# Reading a nanobody interface, mutation by mutation

The most conspicuous feature of this binding site is a tryptophan close to the target's C-terminal end, a broad aromatic surface on a helix, followed by two arginines and a pair of glycines. The target is a calcium-binding protein, and the sequence shown may be only one domain of it. The binder is a nanobody, a single antibody domain that grips mainly through three loops: CDR1, CDR2 and CDR3. Nothing described here was made or tested in a laboratory; structures and binding effects alike are computed predictions.

Target sequence: MVEEAIVDCYNESEQVTGLYTMIEDNLAVPFETTVLGVPVTVVRVQLTLRDEIVAVCRRAGTRQTVPLLDLPLPSPPPAGSEWIAAYHHWRRGG

Starting nanobody: EVQLVESGGGLVQAGGSLRLSCVASGIPIRYLFLAWYRQPPGNERDWVATIIRDMTIYADSVKGRFTVSRDNAKNTLYLQMNSLEPEDTATYYCWDVIGKIWGQGTLVTVSS

Structure prediction before any mutation:
Amino acid sequence: MVEEAIVDCYNESEQVTGLYTMIEDNLAVPFETTVLGVPVTVVRVQLTLRDEIVAVCRRAGTRQTVPLLDLPLPSPPPAGSEWIAAYHHWRRGG
Amino acid sequence: EVQLVESGGGLVQAGGSLRLSCVASGIPIRYLFLAWYRQPPGNERDWVATIIRDMTIYADSVKGRFTVSRDNAKNTLYLQMNSLEPEDTATYYCWDVIGKIWGQGTLVTVSS
Repeated sequence: MVEEAIVDCYNESEQVTGLYTMIEDNLAVPFETTVLGVPVTVVRVQLTLRDEIVAVCRRAGTRQTVPLLDLPLPSPPPAGSEWIAAYHHWRRGG
Repeated sequence: EVQLVESGGGLVQAGGSLRLSCVASGIPIRYLFLAWYRQPPGNERDWVATIIRDMTIYADSVKGRFTVSRDNAKNTLYLQMNSLEPEDTATYYCWDVIGKIWGQGTLVTVSS
């Protein structure tokens, strides 16, 4: 089967960390979007201790996080949003 | 330990084509997230394209002109560059997105 290649391969935590770095470096923030009918400003991305990439959002003076995979993108999408598409692809097992 | 070695650079006339190669060792290439970057003379490195599993993404400046592919049997990533312009003159680098490992680079010069 898979011999010692597993020893030499990157694990899922390392993979998502790499994706996070590319999103952090390339996604143009801030940008506006609407989450469940509520307008919010996405101000950055963050990698959680559970290896999830989240959008840090601001609304009416408060901050909250939204899983990046659940974040609606505006039209047109912000520059660098292709990396969010890459994260969707990765999560789907692609 | 992943190592990346680029090749295929050279001098080419504007409008021409060139194919760059990046040979990987240490890990089968199908497990790598790989990117092409380029550094024009006197400038910082710019992102060109990335391949993650079956997905490729390209910088706007190269869309429609550059194509990334790989050959798993040769453990090699390719960058096919068509319709080259003098602005494409740069040292091109292969980069392991996860391991943060650069190749040595290969110089492409596009003359007018």

Residues are numbered sequentially along each chain as shown, not by an antibody numbering scheme. The tryptophan is the target's Trp90. Around it lie Trp83, Leu19, Met22 and Ala86, which are greasy, and Glu14, Glu82 and Asp8, which are acidic. Tyr10 and Cys9 sit in a neighboring loop.

In the starting model, the binder's Phe33 in CDR1 lay against the target's Gln15, Leu19 and Trp90. Arg53 in CDR2 hydrogen-bonded to Gln15 and to the backbone of Trp90. In CDR3, Asp96 hydrogen-bonded to Tyr10, while Val97 and Ile98 covered Met22 and the Tyr10–Glu14–Gln15 patch. Each trial below changed the best design so far, called the incumbent.

## Trial 1: I57V + V97F + G99R

This trial trimmed Ile57 in CDR2 to valine, enlarged Val97 in CDR3 to phenylalanine and replaced Gly99, also in CDR3, with arginine. The trio scored below the incumbent, so the starting design stayed in place. Before the change, Ile57 rested on the target's Glu82, Val97 on Met22, and Gly99 only grazed Tyr10. The model gave no trustworthy placement for the variant, so its new contacts cannot be read. Nor can the blame be assigned to any one of the three mutations.

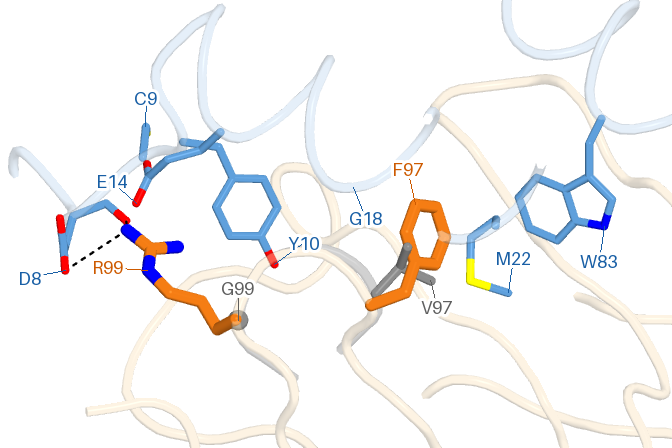
Close-up of V97F and G99R near the target's Tyr10, Glu14, Met22 and Trp83, with the old side chains in gray, the new ones in orange and the target's residues in blue. Each close-up shows one of several predicted models, with close polar atoms joined by dashes; a bond that most other predictions lack is treated as absent in the text.

## Trial 2: Y31F + F33V + R53D

Here Tyr31 and Phe33 in CDR1 became phenylalanine and valine, and Arg53 in CDR2 became aspartate. The combination was predicted to bind far more weakly than the incumbent, which was kept. Tyr31 had touched the target's Cys9, Phe33 had covered Gln15, Leu19 and Trp90, and Arg53 had supplied hydrogen bonds to Gln15 and the Trp90 backbone. No reliable pose came back. A likely factor is lost surface, since valine is much smaller than phenylalanine and has no aromatic ring, but the arginine's loss is tangled up with it.

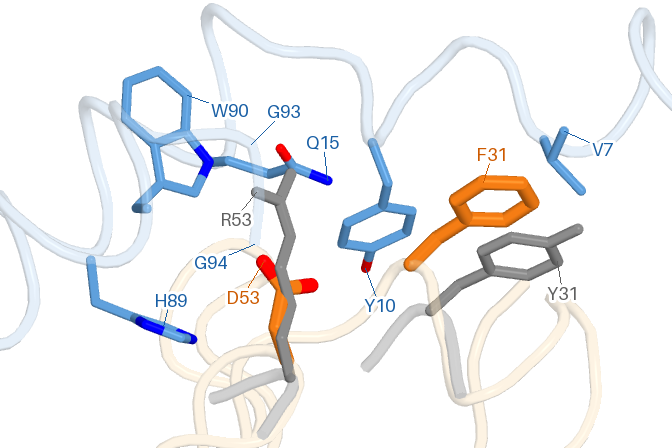
Close-up of R53D and Y31F, with the target's Tyr10, Gln15, His89, Trp90 and Gly94 among the residues drawn.

## Trial 3: G99D

A single mutation put aspartate at Gly99 in CDR3. It was computed to be unfavorable, and the incumbent held. The glycine had made only glancing contact with the target's Tyr10, so little was there to lose. The variant's pose was too uncertain to interpret, but charge offers a plausible reason: aspartate is negative, and this side of the site already holds the target's acidic Asp8 and Glu14.

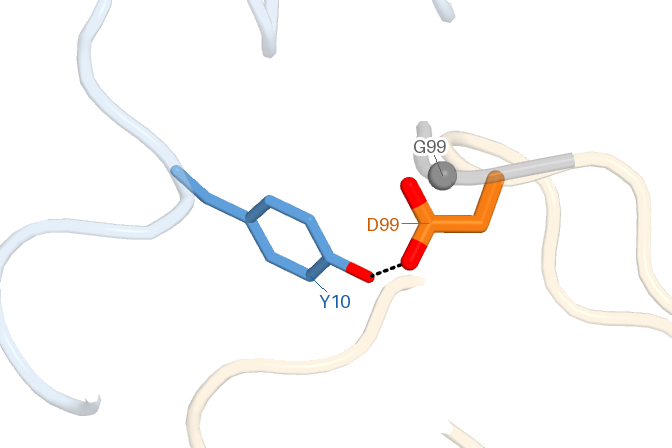
Close-up of G99D beside the target's Tyr10.

## Trial 4: T50G + I98P + G99R

Thr50 in CDR2 became glycine, while in CDR3 Ile98 became proline and Gly99 became arginine. The set scored above the incumbent and replaced it, so all three mutations were carried forward. Thr50 had packed against the target's Trp83; Gly50 merely brushed it. Pro98 gave up Tyr10 and Gln15 but kept Glu14 and added Thr17 and Gly18. Arg99 formed a salt bridge with Glu14, a sensible pairing of opposite charges.

The whole binder also shifted. Phe33 gained the target's Gly18, Met22 and Trp83, while Ile27 and Tyr31 lost their holds on Asp8, Tyr10 and Cys9. With so much moving together, the gain belongs to the set rather than to any one member.

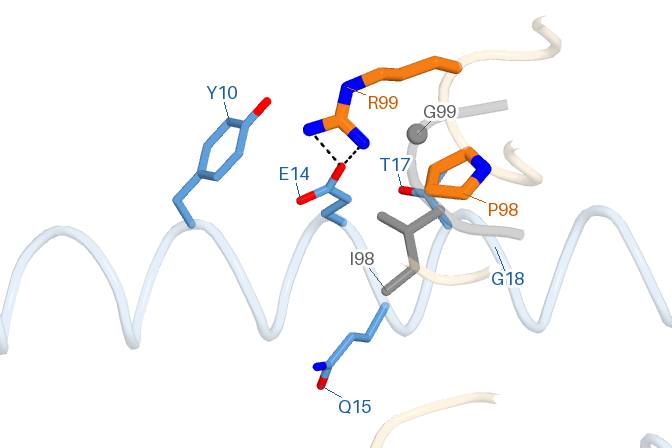
Close-up of I98P and G99R with the target's Tyr10, Glu14, Gln15, Thr17 and Gly18.

## Trial 5: Y31L

Tyr31 in CDR1 was changed to leucine. The prediction was essentially level with the incumbent, which stayed. In the shifted pose, Tyr31 only grazed the target's Asn11, and Leu31 made no lasting contact at all. The simplest inference is that a side chain doing so little at the interface can be exchanged at little cost.

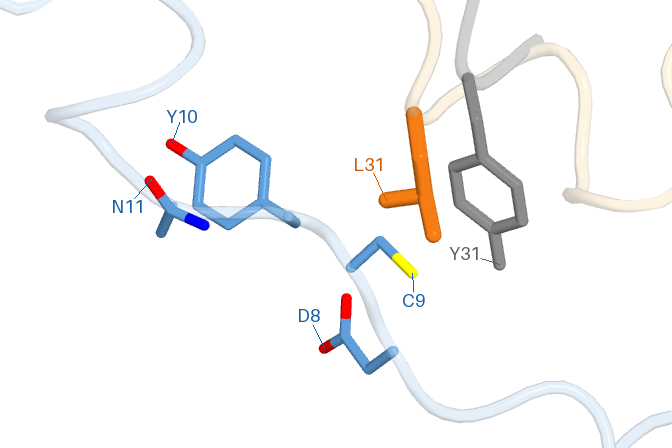
Close-up of Y31L near the target's Asp8, Cys9, Tyr10 and Asn11.

## Trial 6: Y31E

The same tyrosine was next replaced by glutamate, a charged residue in place of an aromatic one. This too was predicted to make no real difference, and the incumbent was retained. Tyr31's faint touch on the target's Asn11 disappeared and nothing replaced it. Greasy or charged, the newcomer probably sat too far from the target for its chemistry to matter much.

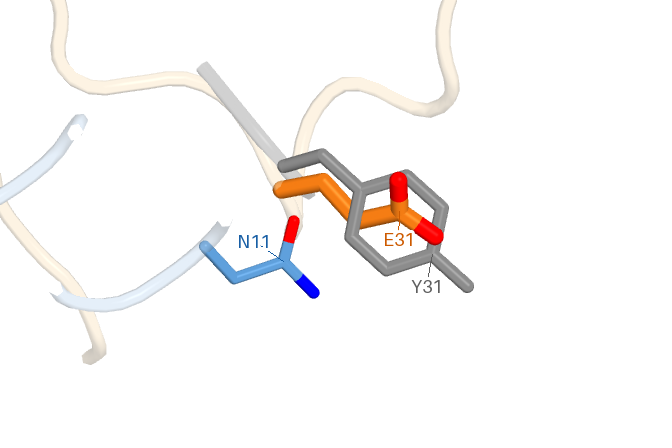
Close-up of Y31E near the target's Asn11.

## Trial 7: P28A + I57V + V97F

Pro28 in CDR1 became alanine, Ile57 in CDR2 became valine, and Val97 in CDR3 became phenylalanine. Together they were predicted to bind more tightly than the incumbent, and all three were kept. Two of them had appeared in trial 1 with the opposite result, but on a different background and pose.

Position 28 touched nothing on the target before or after. Val57 exchanged the target's Ala86 for Glu82 while holding on to Trp83. Phe97 kept Gly18 and Met22, gave up Thr21, and reached Leu19 and Trp83. A larger aromatic side chain plausibly suits that greasy patch. The pose moved again: Phe33 left Gly18, Leu19 and Met22, and its backbone now hydrogen-bonded to Tyr10, while Ile27 regained Asp8 and Tyr31 regained Cys9. The credit remains shared.

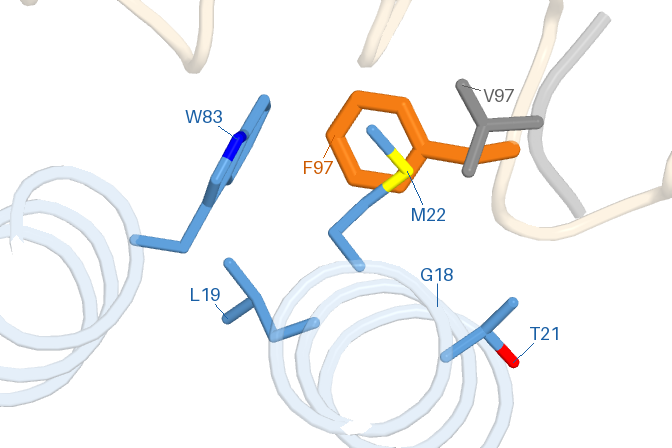
Close-up of V97F with the target's Gly18, Leu19, Thr21, Met22 and Trp83.

## Trial 8: I52L

Ile52 in CDR2 became leucine, a residue of the same size and similar greasiness. It was predicted to bind far more weakly, and the incumbent stood. Ile52 had nestled against the target's Leu19, Ala86 and Trp90; the leucine version yielded no dependable pose. Since the two side chains differ mainly in where they branch, shape is the likely issue, with isoleucine fitting a tight spot that leucine does not.

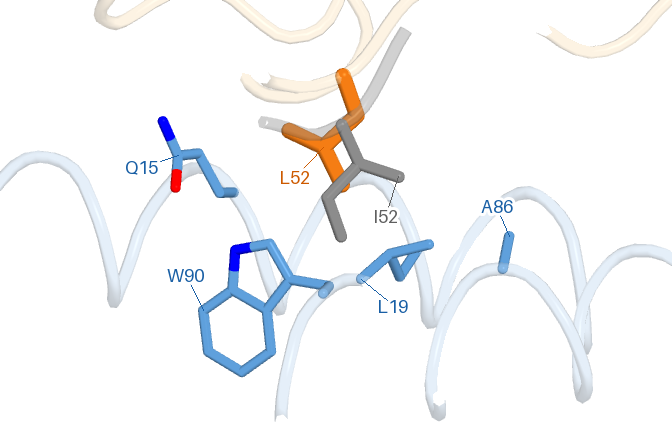
Close-up of I52L with the target's Gln15, Leu19, Ala86 and Trp90.

## Trial 9: I27Q + R53H + V57P

Ile27 in CDR1 became glutamine, and in CDR2 Arg53 became histidine and Val57 became proline. The trio came out about even with the incumbent, which was not replaced. Gln27 lost the target's Tyr10 but hydrogen-bonded to the backbone of Asp8. His53 gave up the arginine's hydrogen bonds to Gln15 and the Trp90 backbone, and only skimmed His89 and Trp90. Pro57 kept Trp83 but dropped Glu82.

Elsewhere, Arg99 gained a hydrogen bond to the Asp8 backbone, and Ile52 lost Ala86. Gains and losses may have offset one another, so this result does not show that any of the three is neutral alone.

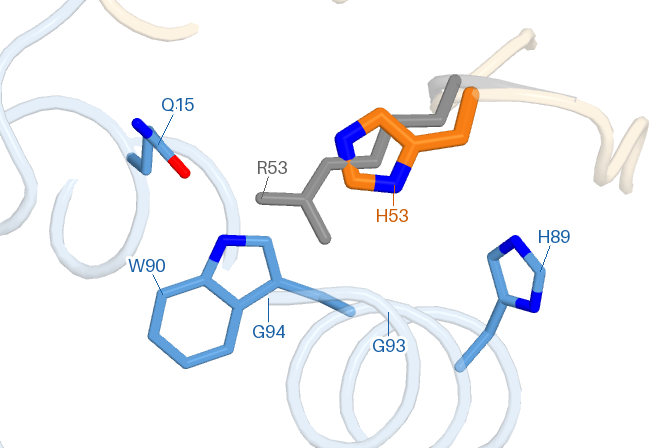
Close-up of R53H with the target's Gln15, His89, Trp90, Gly93 and Gly94.

## Trial 10: R99G

Arg99 in CDR3 was returned to glycine, on its own. The computed effect was negligible, and the incumbent kept its arginine. That is surprising from the contacts alone: Arg99 had salt bridges with the target's Asp8 and Glu14, a hydrogen bond to the Cys9 backbone and packing on Tyr10, whereas Gly99 only grazed Tyr10. Phe33 also lost its contacts with Tyr10. In partial exchange, Trp95 gained Met22 and Pro98 gained Gln15. One possible reason is that charged groups must shed water to pair, which can cancel much of a salt bridge's benefit.

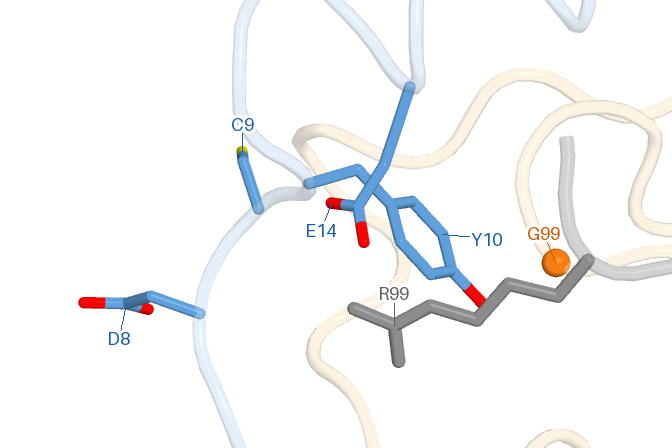
Close-up of R99G with the target's Asp8, Cys9, Tyr10 and Glu14.

## Trial 11: Y58F

Tyr58, at the end of CDR2, became phenylalanine, which removes just a hydroxyl group. The variant scored level with the incumbent, and the tyrosine stayed. Both side chains did no more than brush the target's Glu82, though Ala35 picked up contact with Trp83. A hydroxyl that made no hydrogen bond to the target was probably of little consequence.

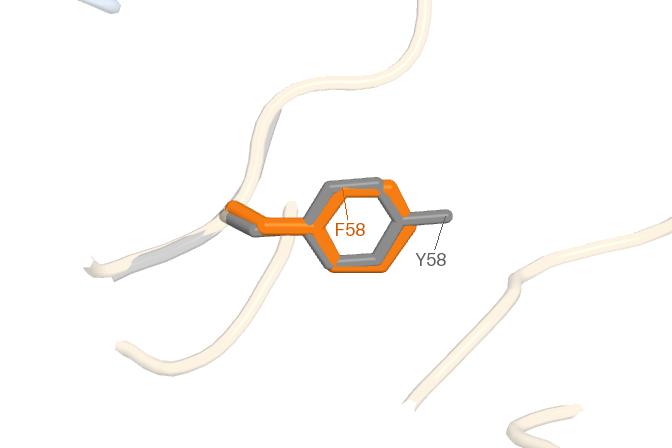
Close-up of Y58F, with no target residue close enough to be drawn.

## Trial 12: L32M

Leu32 in CDR1 became methionine. This lone mutation was computed to be favorable, and Met32 joined the incumbent. The contacts do not account for it: both residues made only a light touch on the target's Tyr10. Around them, Arg99 gained packing on Glu14 and Tyr31 lost Cys9. The preference can be credited to the mutation, but its cause remains open.

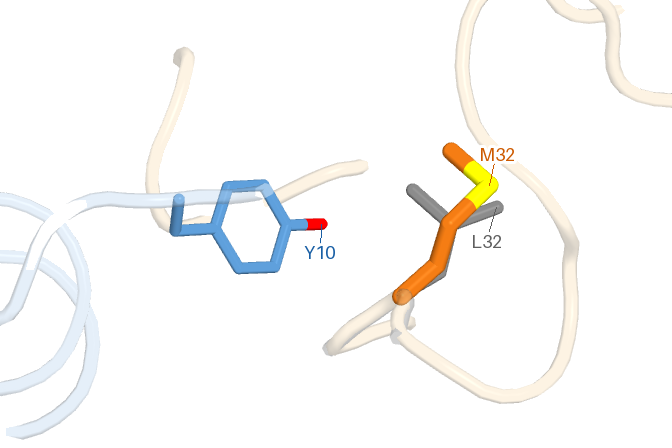
Close-up of L32M beside the target's Tyr10.

## Trial 13: G26E + Y31L + F33L

Three CDR1 residues changed: Gly26 to glutamate, and Tyr31 and Phe33 to leucine. The group was predicted to bind more weakly, leaving the incumbent in place. Glu26 lost the glycine's slight touch on the target's Asp8, while Leu31 settled on Cys9. Leu33 kept its backbone hydrogen bond to Tyr10 and its packing on Tyr10 and Gln15, but let go of Trp90.

Ile27 also lost Asp8 and Tyr10, and Ile52 swapped Trp90 for Trp83. Losing the aromatic ring that packed on Trp90 is a reasonable suspect, though not an isolated one.

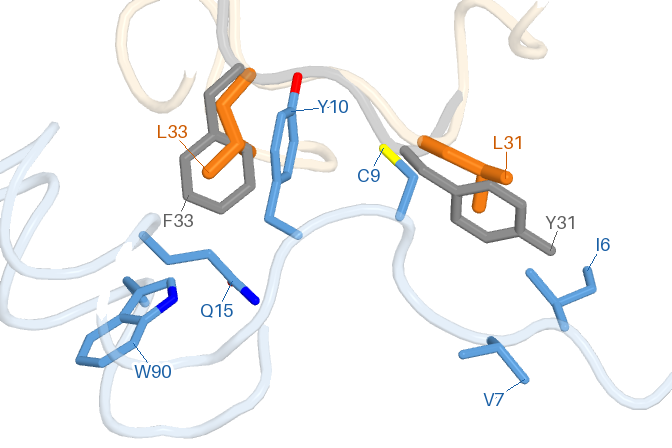
Close-up of F33L and Y31L with the target's Cys9, Tyr10, Gln15 and Trp90 among the residues drawn.

## Trial 14: M32L + F97V + P98V

Met32 in CDR1 went back to leucine, and in CDR3 Phe97 and Pro98 both became valine. The trio scored far below the incumbent, which was retained. Val97 lost the target's Leu19 and Trp83, and Val98 lost Tyr10. The pose shifted as well: Ile27 came away from Asp8 and Tyr10, and Phe33 gave up its backbone hydrogen bond to Tyr10 for packing on Gly18, Leu19 and Met22. Valine's smaller size probably left the greasy patch less well covered, but the three changes cannot be separated.

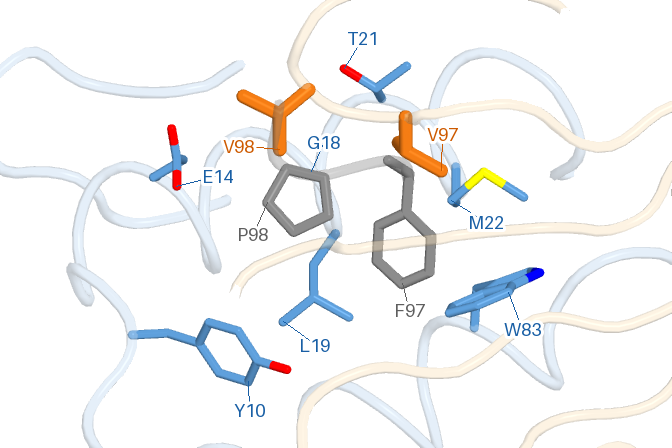
Close-up of F97V and P98V with the target's Tyr10, Glu14, Leu19, Met22 and Trp83 among the residues drawn.

## Trial 15: I27L + F33I + I52V

Ile27 and Phe33 in CDR1 became leucine and isoleucine, and Ile52 in CDR2 became valine. All three stayed greasy, yet the set was computed to be strongly unfavorable, and the incumbent survived. Leu27 lost the target's Cys9, Ile33 lost Trp90, and Val52 lost His89. Arg53 gained a hydrogen bond to Gln15, and Ala35 gained contact with Trp83. The likely lesson is that greasiness alone was not enough here, and that size and shape counted too.

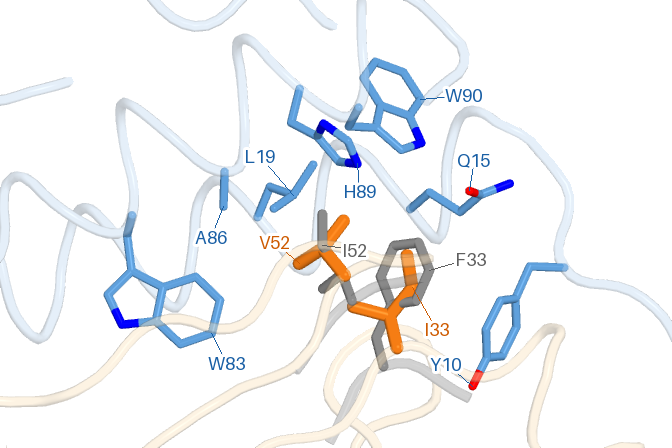
Close-up of I52V and F33I with the target's Tyr10, Gln15, His89 and Trp90 among the residues drawn.

## Trial 16: F33P + I52L + D54Q

Phe33 in CDR1 became proline, while in CDR2 Ile52 became leucine and Asp54 became glutamine. The prediction was far weaker binding, and the incumbent remained. Phe33 had packed on the target's Tyr10, Gln15 and Trp90, Ile52 on Ala86, His89 and Trp90, and Asp54 had hydrogen-bonded to His89. The variant had no pose worth interpreting. I52L had already fared very badly by itself on an earlier incumbent, so it probably contributed; the shares of the other two are unknown.

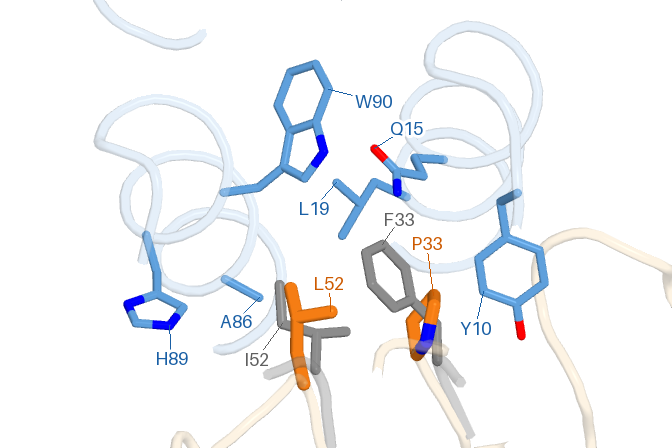
Close-up of I52L and F33P, laid onto the earlier design's pose, with the target's Tyr10, Gln15, Ala86, His89 and Trp90 among the residues drawn.

## Trial 17: I27G + D54Y + V57R

Ile27 in CDR1 became glycine, and in CDR2 Asp54 became tyrosine and Val57 became arginine. The trio was predicted to bind far more weakly, so nothing was carried forward. Ile27 had covered the target's Asp8, Cys9 and Tyr10, Asp54 had hydrogen-bonded to His89, and Val57 had rested on Glu82 and Trp83. Without a credible new pose, the loss cannot be traced. Glycine, having no side chain, could not replace Ile27's packing, which may be part of the story.

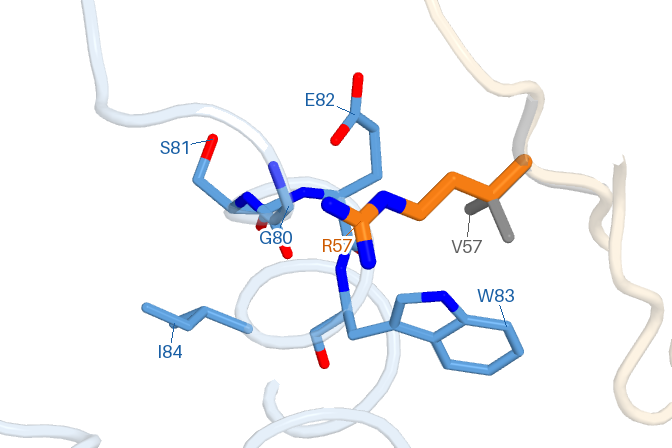
Close-up of V57R, laid onto the earlier design's pose, with the target's Glu82 and Trp83 among the residues drawn.

## Trial 18: F33S

Phe33 in CDR1 became serine, with nothing else altered. It scored far below the incumbent, which kept its phenylalanine. The aromatic residue had packed on the target's Tyr10, Gln15 and Trp90, and its backbone had hydrogen-bonded to Tyr10. Ser33 just skimmed Tyr10 and Gln15. Ile27 lost Tyr10, Trp47 lost Glu82 and Arg99 lost its packing on Glu14, while Pro98 gained Gln15. A small polar side chain is probably a poor substitute for a large ring against Trp90.

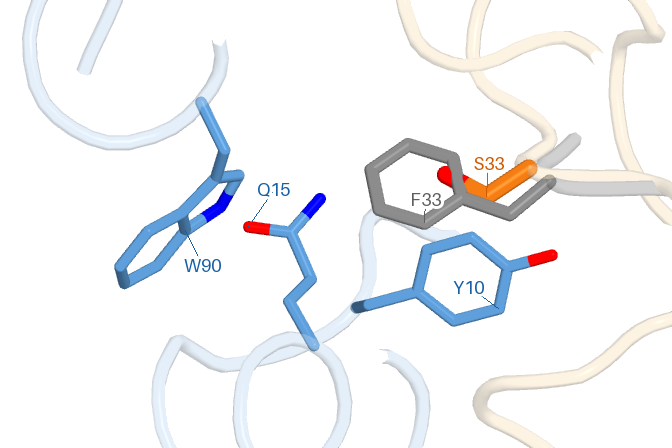
Close-up of F33S with the target's Tyr10, Gln15 and Trp90.

## Trial 19: F97V + P98V + R99N

Three neighbors in CDR3 changed: Phe97 and Pro98 to valine, and Arg99 to asparagine. Together they were predicted to bind far more weakly, and the incumbent was kept. Val97 again lost the target's Leu19 and Trp83, while Val98 held Tyr10 and Glu14. Asn99 replaced the arginine's salt bridges with a hydrogen bond to Tyr10. Phe33 moved onto Gly18 and Leu19, losing Gln15 and its backbone bond to Tyr10. Since R99G had cost almost nothing, the valine pair is the likelier source of the loss.

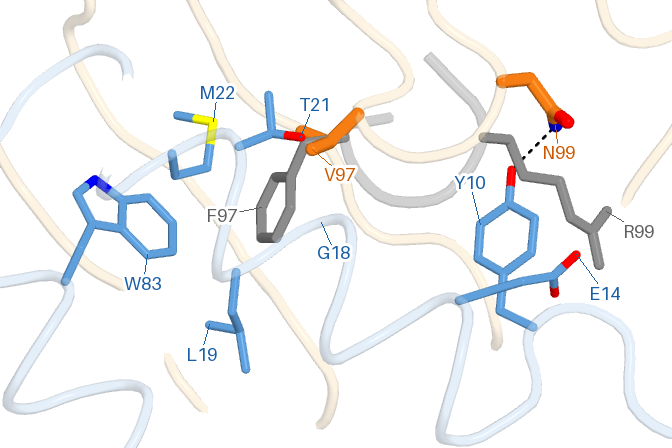
Close-up of F97V and R99N with the target's Tyr10, Glu14, Leu19, Met22 and Trp83 among the residues drawn.

## The best design

The overall best was the incumbent set in trial 12. It carries P28A + L32M + T50G + I57V + V97F + I98P + G99R relative to the start, and it is predicted to bind far more tightly than the starting nanobody.

Final nanobody: EVQLVESGGGLVQAGGSLRLSCVASGIAIRYMFLAWYRQPPGNERDWVAGIIRDMTVYADSVKGRFTVSRDNAKNTLYLQMNSLEPEDTATYYCWDFPRKIWGQGTLVTVSS

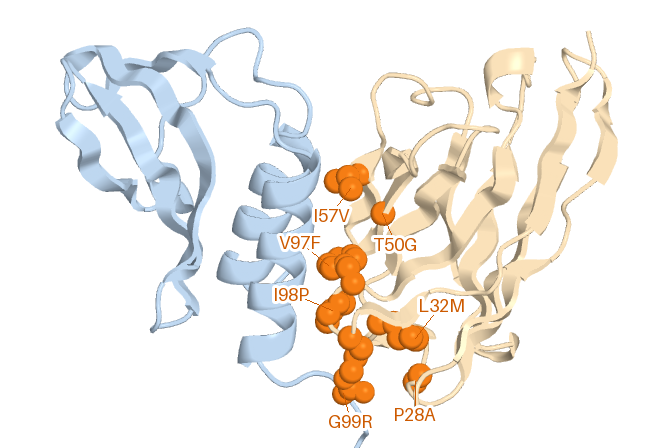
The whole final complex, with the target in pale blue, the binder in pale orange and the side chains that differ from the start as orange spheres.

## What this target wants from a binder

The predictions favor a large aromatic residue at position 33, facing the target's Trp90, Tyr10 and Gln15. Serine alone was very costly there, and every group that replaced Phe33 also lost ground. They favor isoleucine at position 52, against Ala86, His89 and Trp90: even leucine did great harm by itself, and valine appeared only in a losing group.

In CDR3, they favor phenylalanine at 97, over Leu19, Met22 and Trp83, followed by proline at 98. Both groups that turned this pair into valines fell far behind, though neither position was tested alone. Phenylalanine at 97 also appeared in the losing first trial, so its value may depend on its surroundings. Methionine at 32 is favored for reasons the contacts do not reveal.

Position 99 is best kept free of negative charge, judging from aspartate in the starting design. Arginine makes attractive contacts with Asp8 and Glu14, yet glycine did about as well. Positions 31 and 58 look tolerant when changed alone.

The evidence is softer in the rest of the site. A greasy or polar residue at 27 can hold the Asp8 loop, while glycine there belonged to a group that failed badly. Valine at 57 fits beside Glu82 and Trp83; arginine there, and replacements for Asp54, which bonds to His89, appeared only in heavily losing groups. Arg53's hydrogen bonds look useful, but histidine was tolerated in company. The main things to avoid are shrinking the aromatic contacts, reshaping the residue at 52, and assuming that a new salt bridge will by itself improve the predicted binding.